Researcher: A loop proline beside a phenylalanine is the landmark of this site on a DUF2789 domain-containing protein from Gammaproteobacteria.

The target sequence is: MLGDIEYNINELFKQLGLECSDEAVDTFIKANQLPEEVKLVEAPFWTEQQRAFLKEEYKLDAVWTGPIDELNSRLHSDNMQN

The starting antibody Fv is: VH: QVQLLESGAELARPGASVKLSCKASGYSFTAFEMQWVRQRPGQGLEWIGAIYPGNGDTRYSQKFKGKATLTADTSSSTASMQLSSLASEDSAVYYCARGWLFMDYWGQGTSVTVSS VL: DIQMTQSPSSLSASLGGKVTITCKANQDIKKILAWYQHKPGKGPRLLIYYASRLQSGISSRFSGSGSGRDYSFSISNLEPEDAATYYCLQAYELPYTFGGGTKLEIK

In silico complex, binder last:
């Protein structure tokens, strides 16, 4: 781990209680593409605890805003292939 | 390649419990949730709940809280549903299905019959 | 709970024809809707997800569209194996709920 501990998408998945390897992250993102109308925190597959983490850490903890923004972008990537 | 093999038909008495199993193969068991759906005789499909095998987190339809208990065993790649306090309305075909939102692969179904 | 009103409940159609089935939600479900084919003795089969995306390995004779509360599913160039019951599913909000189903007979 480099100096600021790796606050990356893999660590985000670990915090969410999900399998967090690169392969698992890619599989999740491919399987769960969201329509334009659905924001990340609105996605129905989150538990109450996962949703709360995403909401609160986005507001309160700048180190998670980057990985959360990355996840949101990647979960909407199929919308650009129309 | 992806296969979900469900356990065999169950015949149970009212008040008993049964445990249905769903053995997964052909994919990483912890890469997806496992969901459960039932179909009562002459009825449509009804969602029961889901489990994430990676950490055991569950989500249930409120209707099935207390009725269904979902578990997963990663060493055997097997998801299970226990149905408790069985009554005649619990007679149905029960399906397991893989997927976070949409269920892309399904088992063949397990028939449960509750009779006096 | 979100209610999905699926129409019609049954229909008959000729080989080579086209059919359209609808589902209406009682609230906006933001295209988080799938269509399934179910034949007796088998598990359901995913055909369409996110209202309009064709599942891998599924014939392009199947299609879906819609947004908001109103969704449509069509099968073109009907074949004998299309005889089945079709269900929509919303997965926008727990509990996920299915439409009542449409039994398609090929005459």
């Amino acid at each position: 781990m480099l100096g600021d501990i790796e606050y990356n998408i893999n660590e985000l998945f670990k915090q969410l209680g999900l399998e967090c390897s690169d392969e698992a992250v890619d599989t999740f993102i491919k399987a769960n593409q969201l329509p334009e109308e659905v924001k990340l925190v609105e996605a129905p597959f989150w538990t109450e605890q996962q949703r709360a983490f995403l909401k609160e850490e986005y507001k309160l903890d700048a180190v998670w805003t980057g990985p959360i923004d990355e996840l949101n972008s990647r979960l909407h990537s199929d919308n650009m292939q129309n | 390649q992806v296969q979900l093999l469900e356990s065999g038909a169950e015949l149970a008495r009212p008040g008993a419990s049964v445990k249905l199993s769903c053995k997964a193969s052909g994919y990483s068991f912890t890469a997806f949730e496992m969901q459960w759906v039932r179909q009562r005789p002459g009825q449509g499909l009804e969602w029961i709940g889901a489990i994430y095998p990676g950490n055991g987190d569950t989500r249930y339809s409120q209707k099935f809280k207390g009725k269904a208990t979902l578990t997963a065993d990663t060493s055997s790649s097997t998801a299970s549903m226990q149905l408790s306090s069985l009554a005649s309305e619990d007679s149905a075909v029960y399906y397991c299905a893989r997927g976070w939102l949409f269920m892309d692969y399904w088992g063949q179904g397990t028939s449960v019959t509750v009779s006096s | 709970d979100i209610q999905m009103t699926q129409s019609p409940s049954s229909l008959s159609a000729s080989l080579g024809g086209k059919v359209t089935i609808t589902c209406k939600a009682n609230q906006d479900i933001k295209k988080i809707l799938a269509w399934y084919q179910h034949k007796p003795g088998k598990g359901p089969r995913l055909l369409i997800y996110y209202a309009s995306r064709l599942q891998s390995g599924i014939s392009s004779r199947f299609s879906g569209s819609g947004s908001g509360r109103d969704y449509s599913f069509s099968i073109s160039n009907l074949e004998p194996e299309d005889a089945a019951t079709y269900y929509c599913l919303q997965a926008y909000e727990l509990p996920y709920t299915f439409g009542g189903g449409t039994k398609l007979e090929i005459k």

With each chain numbered sequentially, how do they meet?

Modeller: That proline, target P44, lies against VH L101 and VL I32. VH also covers the target's G17 to E19 loop and the following helix, while VL lysines form salt bridges with target E37 and E42. All structures and binding outcomes here are computed, with no experiment behind them.

Researcher: Characterise the binding outcome of VH G54F.

Modeller: Greatly improved binding is predicted. The CDR-H2 glycine has no stable contact, whereas phenylalanine rests against target L18 and E19, probably burying nonpolar surface that glycine cannot reach. This candidate becomes the running best.

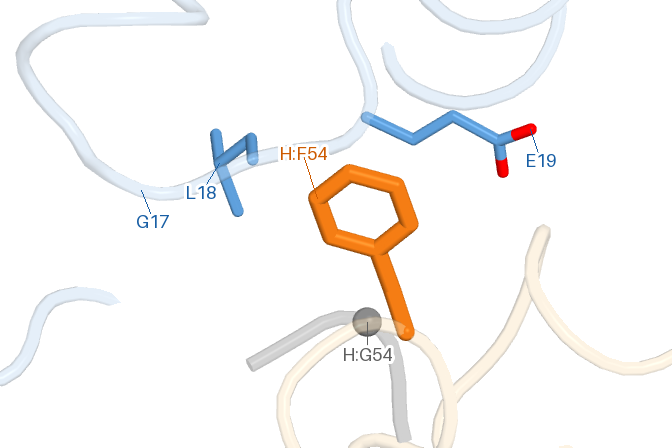
VH G54F is shown with the old residue in gray, the new in orange, and target G17, L18 and E19 in blue. Here and below, any dashes link polar atoms that lie close in one sampled model; the description keeps to bonds found in a majority of the models.

Researcher: With VH F32I, is binding tightened or loosened?

Modeller: Loosened, by the look of the prediction. The CDR-H1 ring lies against target T27 and A31, while isoleucine only grazes that alanine, perhaps for lack of reach. Nearby VH residues gain contacts, but VH N55 loses its hydrogen bond to target G17. The phenylalanine stays.

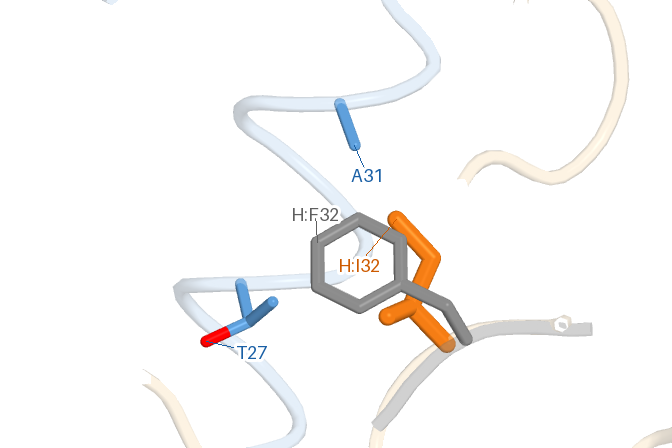
VH F32I is shown beside target T27 and A31.

Researcher: Does VH A31H+F54G retain less affinity than the running best?

Modeller: Yes, far less is expected. VH A31 only brushes target E19 and T27, but VH F54 covers target L18 and E19, and removing it plausibly hurts. The candidate cannot be placed reliably, so the histidine's role is unknown. Neither replacement is kept.

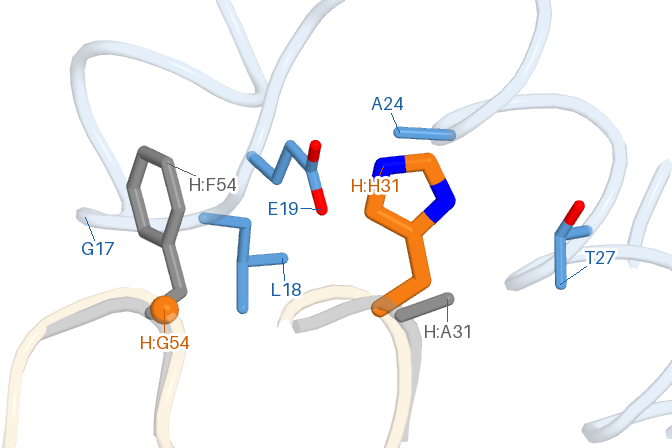
VH A31H+F54G is overlaid on the earlier pose, near target L18, E19, A24 and T27.

Researcher: What is your verdict on VL Y92R: a help, a hindrance, or neither?

Modeller: Neither, really, as modelled. The CDR-L3 tyrosine skims target P44, and arginine only skims P44 and E42, with no salt bridge to show for its charge. The running best stands.

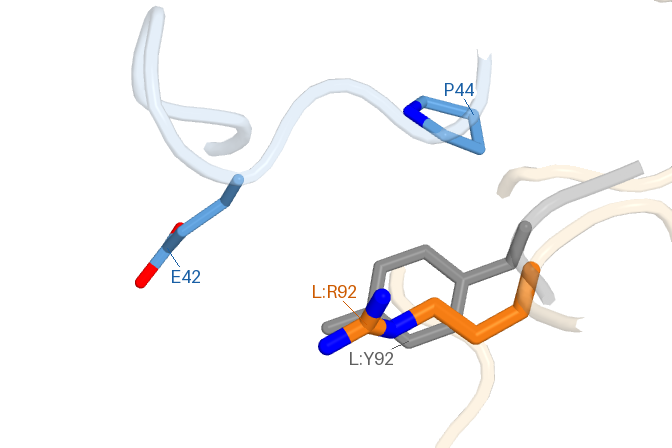
VL Y92R is shown near target E42 and P44.

Researcher: How would binding shift if the binder took on VH F54G+F102L?

Modeller: It is predicted to weaken sharply, so both are dropped. No dependable binding arrangement emerges. VH F102 has no persistent target contact, so suspicion again falls on losing the ring over target L18 and E19, although the leucine could also disturb CDR-H3.

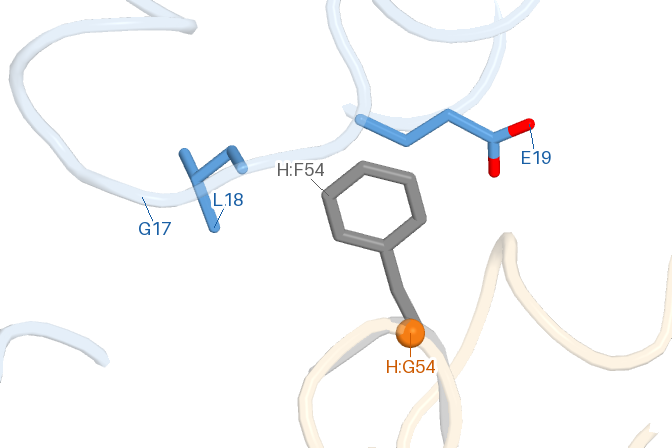
VH F54G is overlaid on the earlier pose, beside target G17, L18 and E19.

Researcher: Characterise the outcome of VH N55L.

Modeller: Impaired binding is predicted. Asparagine hydrogen-bonds to the backbone of target G17. Leucine touches the same glycine, but its side chain cannot make that bond, suggesting that this backbone prefers a polar partner. The asparagine stays.

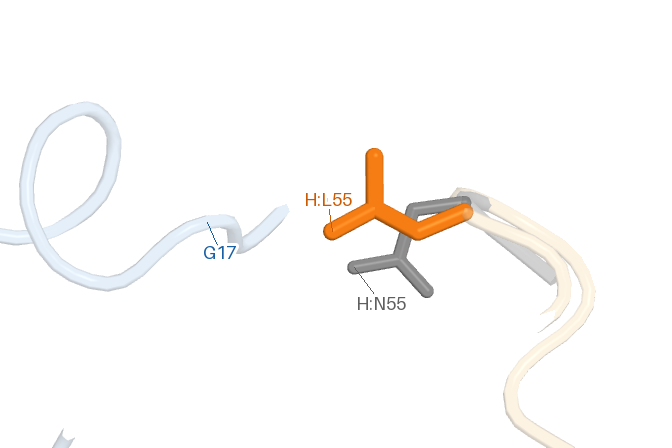
VH N55L is shown next to target G17.

Researcher: With VL K30R+E93D, is binding tightened or loosened?

Modeller: Seemingly neither, as computed. Arginine preserves the salt bridge to target E42, trading lysine's packing against target E37 and V38 for a hydrogen bond to the E37 backbone. The shorter aspartate loses only a faint touch on target P44. Both replacements conserve charge, and neither is adopted.

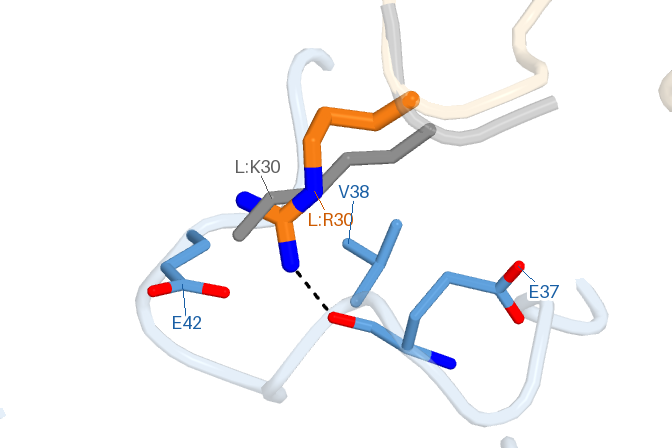
VL K30R is shown with target E37, V38 and E42.

Researcher: Does VL I32R retain less affinity than the running best?

Modeller: Yes, its predicted affinity is far lower. This CDR-L1 isoleucine nestles against target V38 and P44, and with arginine the complex has no reliable pose. A long, charged side chain probably fits poorly on that nonpolar patch. The isoleucine stays.

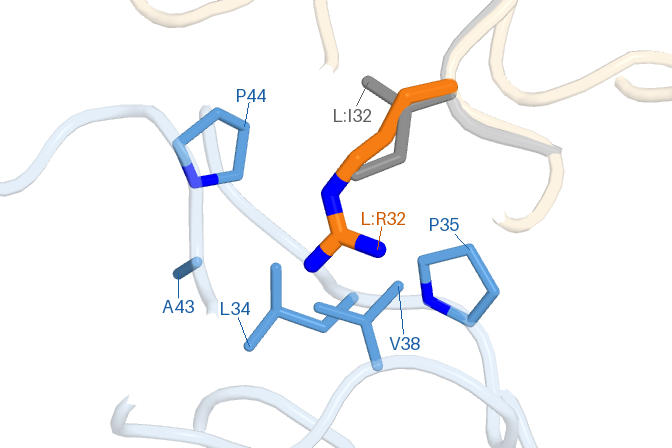
VL I32R is overlaid on the earlier pose, among target L34, P35, V38, A43 and P44.

Researcher: Is VL R53T+Y92H a help, a hindrance, or neither?

Modeller: Neither, according to the prediction. Threonine gives up arginine's hydrogen bond to target N79, while histidine grazes target P44 much as tyrosine does. That bond therefore seems dispensable. The running best is unchanged.

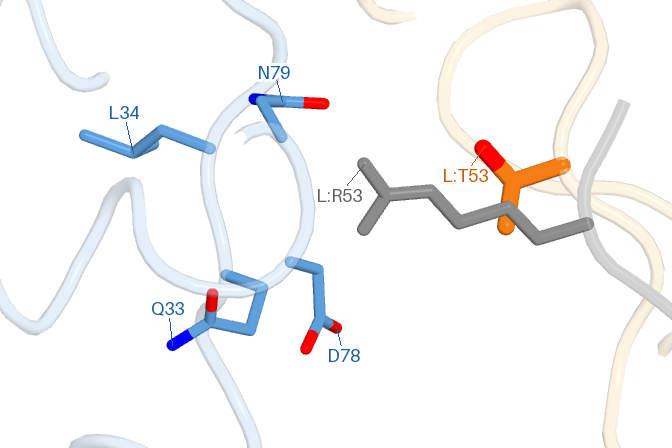
VL R53T is shown with target Q33, L34, D78 and N79.

Researcher: How would binding shift with VH A31F + VL K30I?

Modeller: It is expected to strengthen. Where alanine hardly reaches target E19 and T27, phenylalanine spreads across E19, E23, A24 and T27. The VL isoleucine keeps contact with target V38 but gives up E37 and the E42 salt bridge. The ring's wider coverage is a plausible cause, though neither replacement is isolated. Both enter the running best.

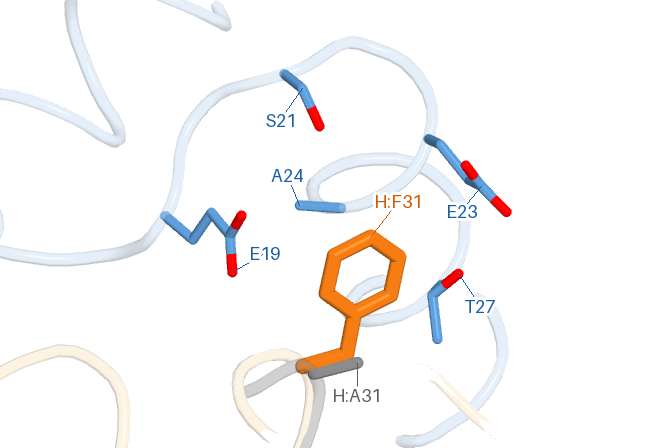
VH A31F is shown with target E19, S21, E23, A24 and T27.

Researcher: Characterise the outcome of VL Y92R on this new background.

Modeller: Essentially unchanged binding is predicted. Tyrosine and arginine each make only glancing contact with target P44, consistent with a position on the rim of the interface. The tyrosine stays.

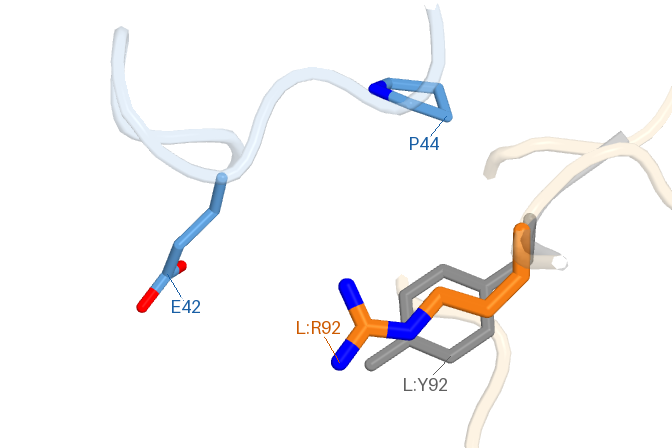
VL Y92R is shown beside target E42 and P44.

Researcher: With VH L101A, is binding tightened or loosened?

Modeller: Tightened, going by the prediction. Like leucine, alanine at this CDR-H3 position sits against target P44. Meanwhile VL Y50 leaves target L34 and gains V38 and P44, and VL I30 shifts from target V38 to E42. The smaller side chain may let VL settle more snugly around the proline. This candidate becomes the running best.

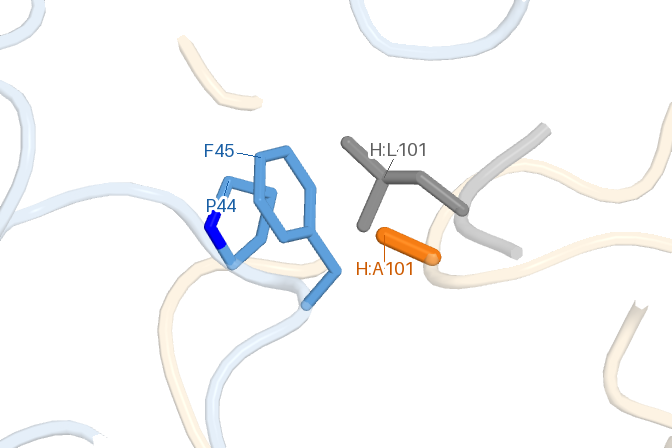
VH L101A is shown with target P44 and F45.

Researcher: Does VH F32S+Y52L retain less affinity than the running best?

Modeller: Yes, it is predicted to retain less. Serine loses the ring's contacts with target T27 and A31. Leucine merely brushes target G17 and L18, whereas tyrosine presses against L18 and hydrogen-bonds to the E19 backbone. VH F54 gains contact with target G17, apparently too little to compensate. Either replacement could be responsible, and neither is kept.

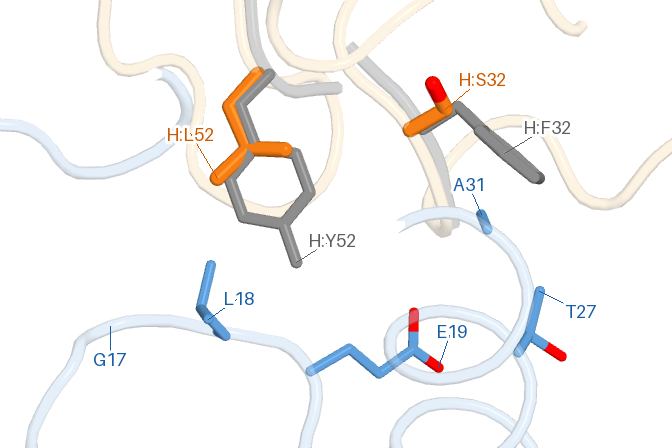
VH F32S+Y52L is shown with target G17, L18, E19, T27 and A31.

Researcher: Give me your verdict on VH F31Q+F54L: a help, a hindrance, or neither?

Modeller: A large hindrance, as modelled. Glutamine keeps target A24 and T27 but loses E19 and E23, while leucine still reaches target L18 and E19. The VH N55 bond to target G17 also disappears, as does the VL Y50 contact with target V38. Broad rings may seat the binder better, but the replacements' effects cannot be separated. Both phenylalanines stay.

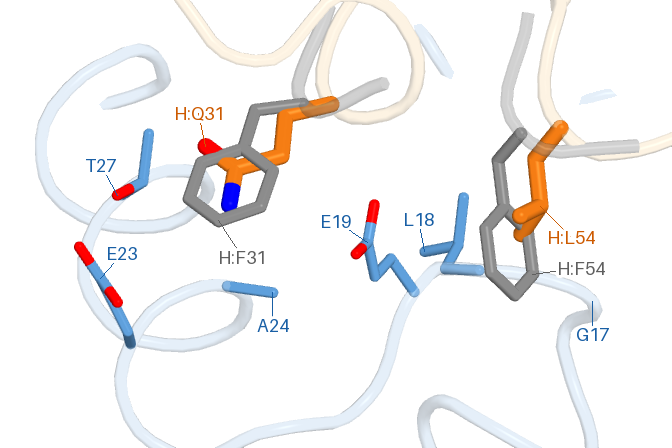
VH F31Q+F54L is shown with target G17, L18, E19, E23, A24 and T27.

Researcher: How would binding shift if the binder took on VL Y50F?

Modeller: Predicted binding would hardly shift. The CDR-L2 ring still meets target P35, V38 and P44 and adds L34, while VL Y96 loses its hydrogen bond to the target P44 backbone. The hydroxyl of VL Y50 seems unnecessary, or these changes cancel out. The running best stands.

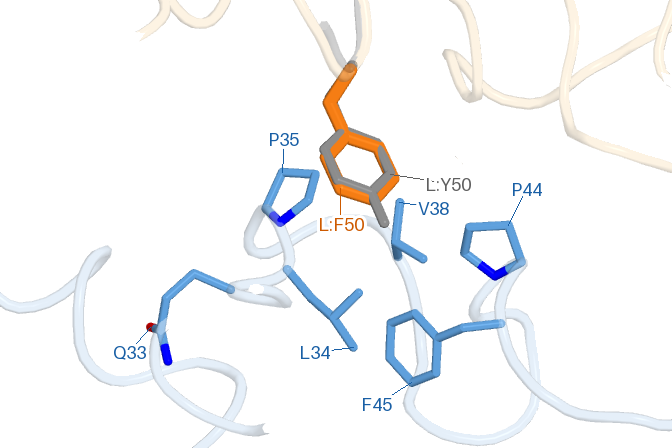
VL Y50F is shown among target L34, P35, V38 and P44.

Researcher: Which design is best overall?

Modeller: The one carrying VH A31F+G54F+L101A and VL K30I, which is predicted to bind far better than the start.

Its sequence is: VH: QVQLLESGAELARPGASVKLSCKASGYSFTFFEMQWVRQRPGQGLEWIGAIYPFNGDTRYSQKFKGKATLTADTSSSTASMQLSSLASEDSAVYYCARGWAFMDYWGQGTSVTVSS VL: DIQMTQSPSSLSASLGGKVTITCKANQDIIKILAWYQHKPGKGPRLLIYYASRLQSGISSRFSGSGSGRDYSFSISNLEPEDAATYYCLQAYELPYTFGGGTKLEIK

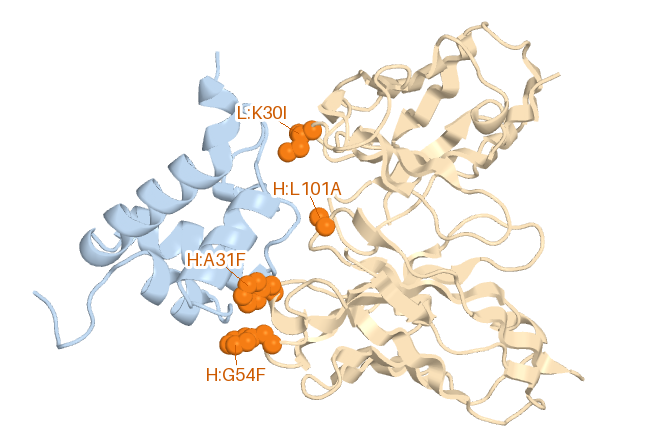
The whole final complex is shown with the target in pale blue, the binder in pale orange, and side chains that differ from the start as orange spheres.

Researcher: What does this target want from a binder?

Modeller: The predictions favor aromatic side chains at VH 31, 32, 52 and 54, covering target L18, E19 and the adjoining helix, although VH 31 and 52 change only in paired replacements. They also favor a hydrogen-bonding side chain at VH 55 for the backbone of target G17. VH W100 lies against target L18, F28, N32 and F45, and VL K31 pairs with target E37, but neither is varied.

Around target P44, they favor a small residue at VH 101, a nonpolar one at VL 32, and either tyrosine or phenylalanine at VL 50. VL 30, 53, 92 and 93 appear tolerant, and the salt bridge to target E42 seems optional. They argue against stripping the rings from CDR-H1 and CDR-H2, trading VH N55 for leucine, or putting arginine at VL 32 against target V38 and P44.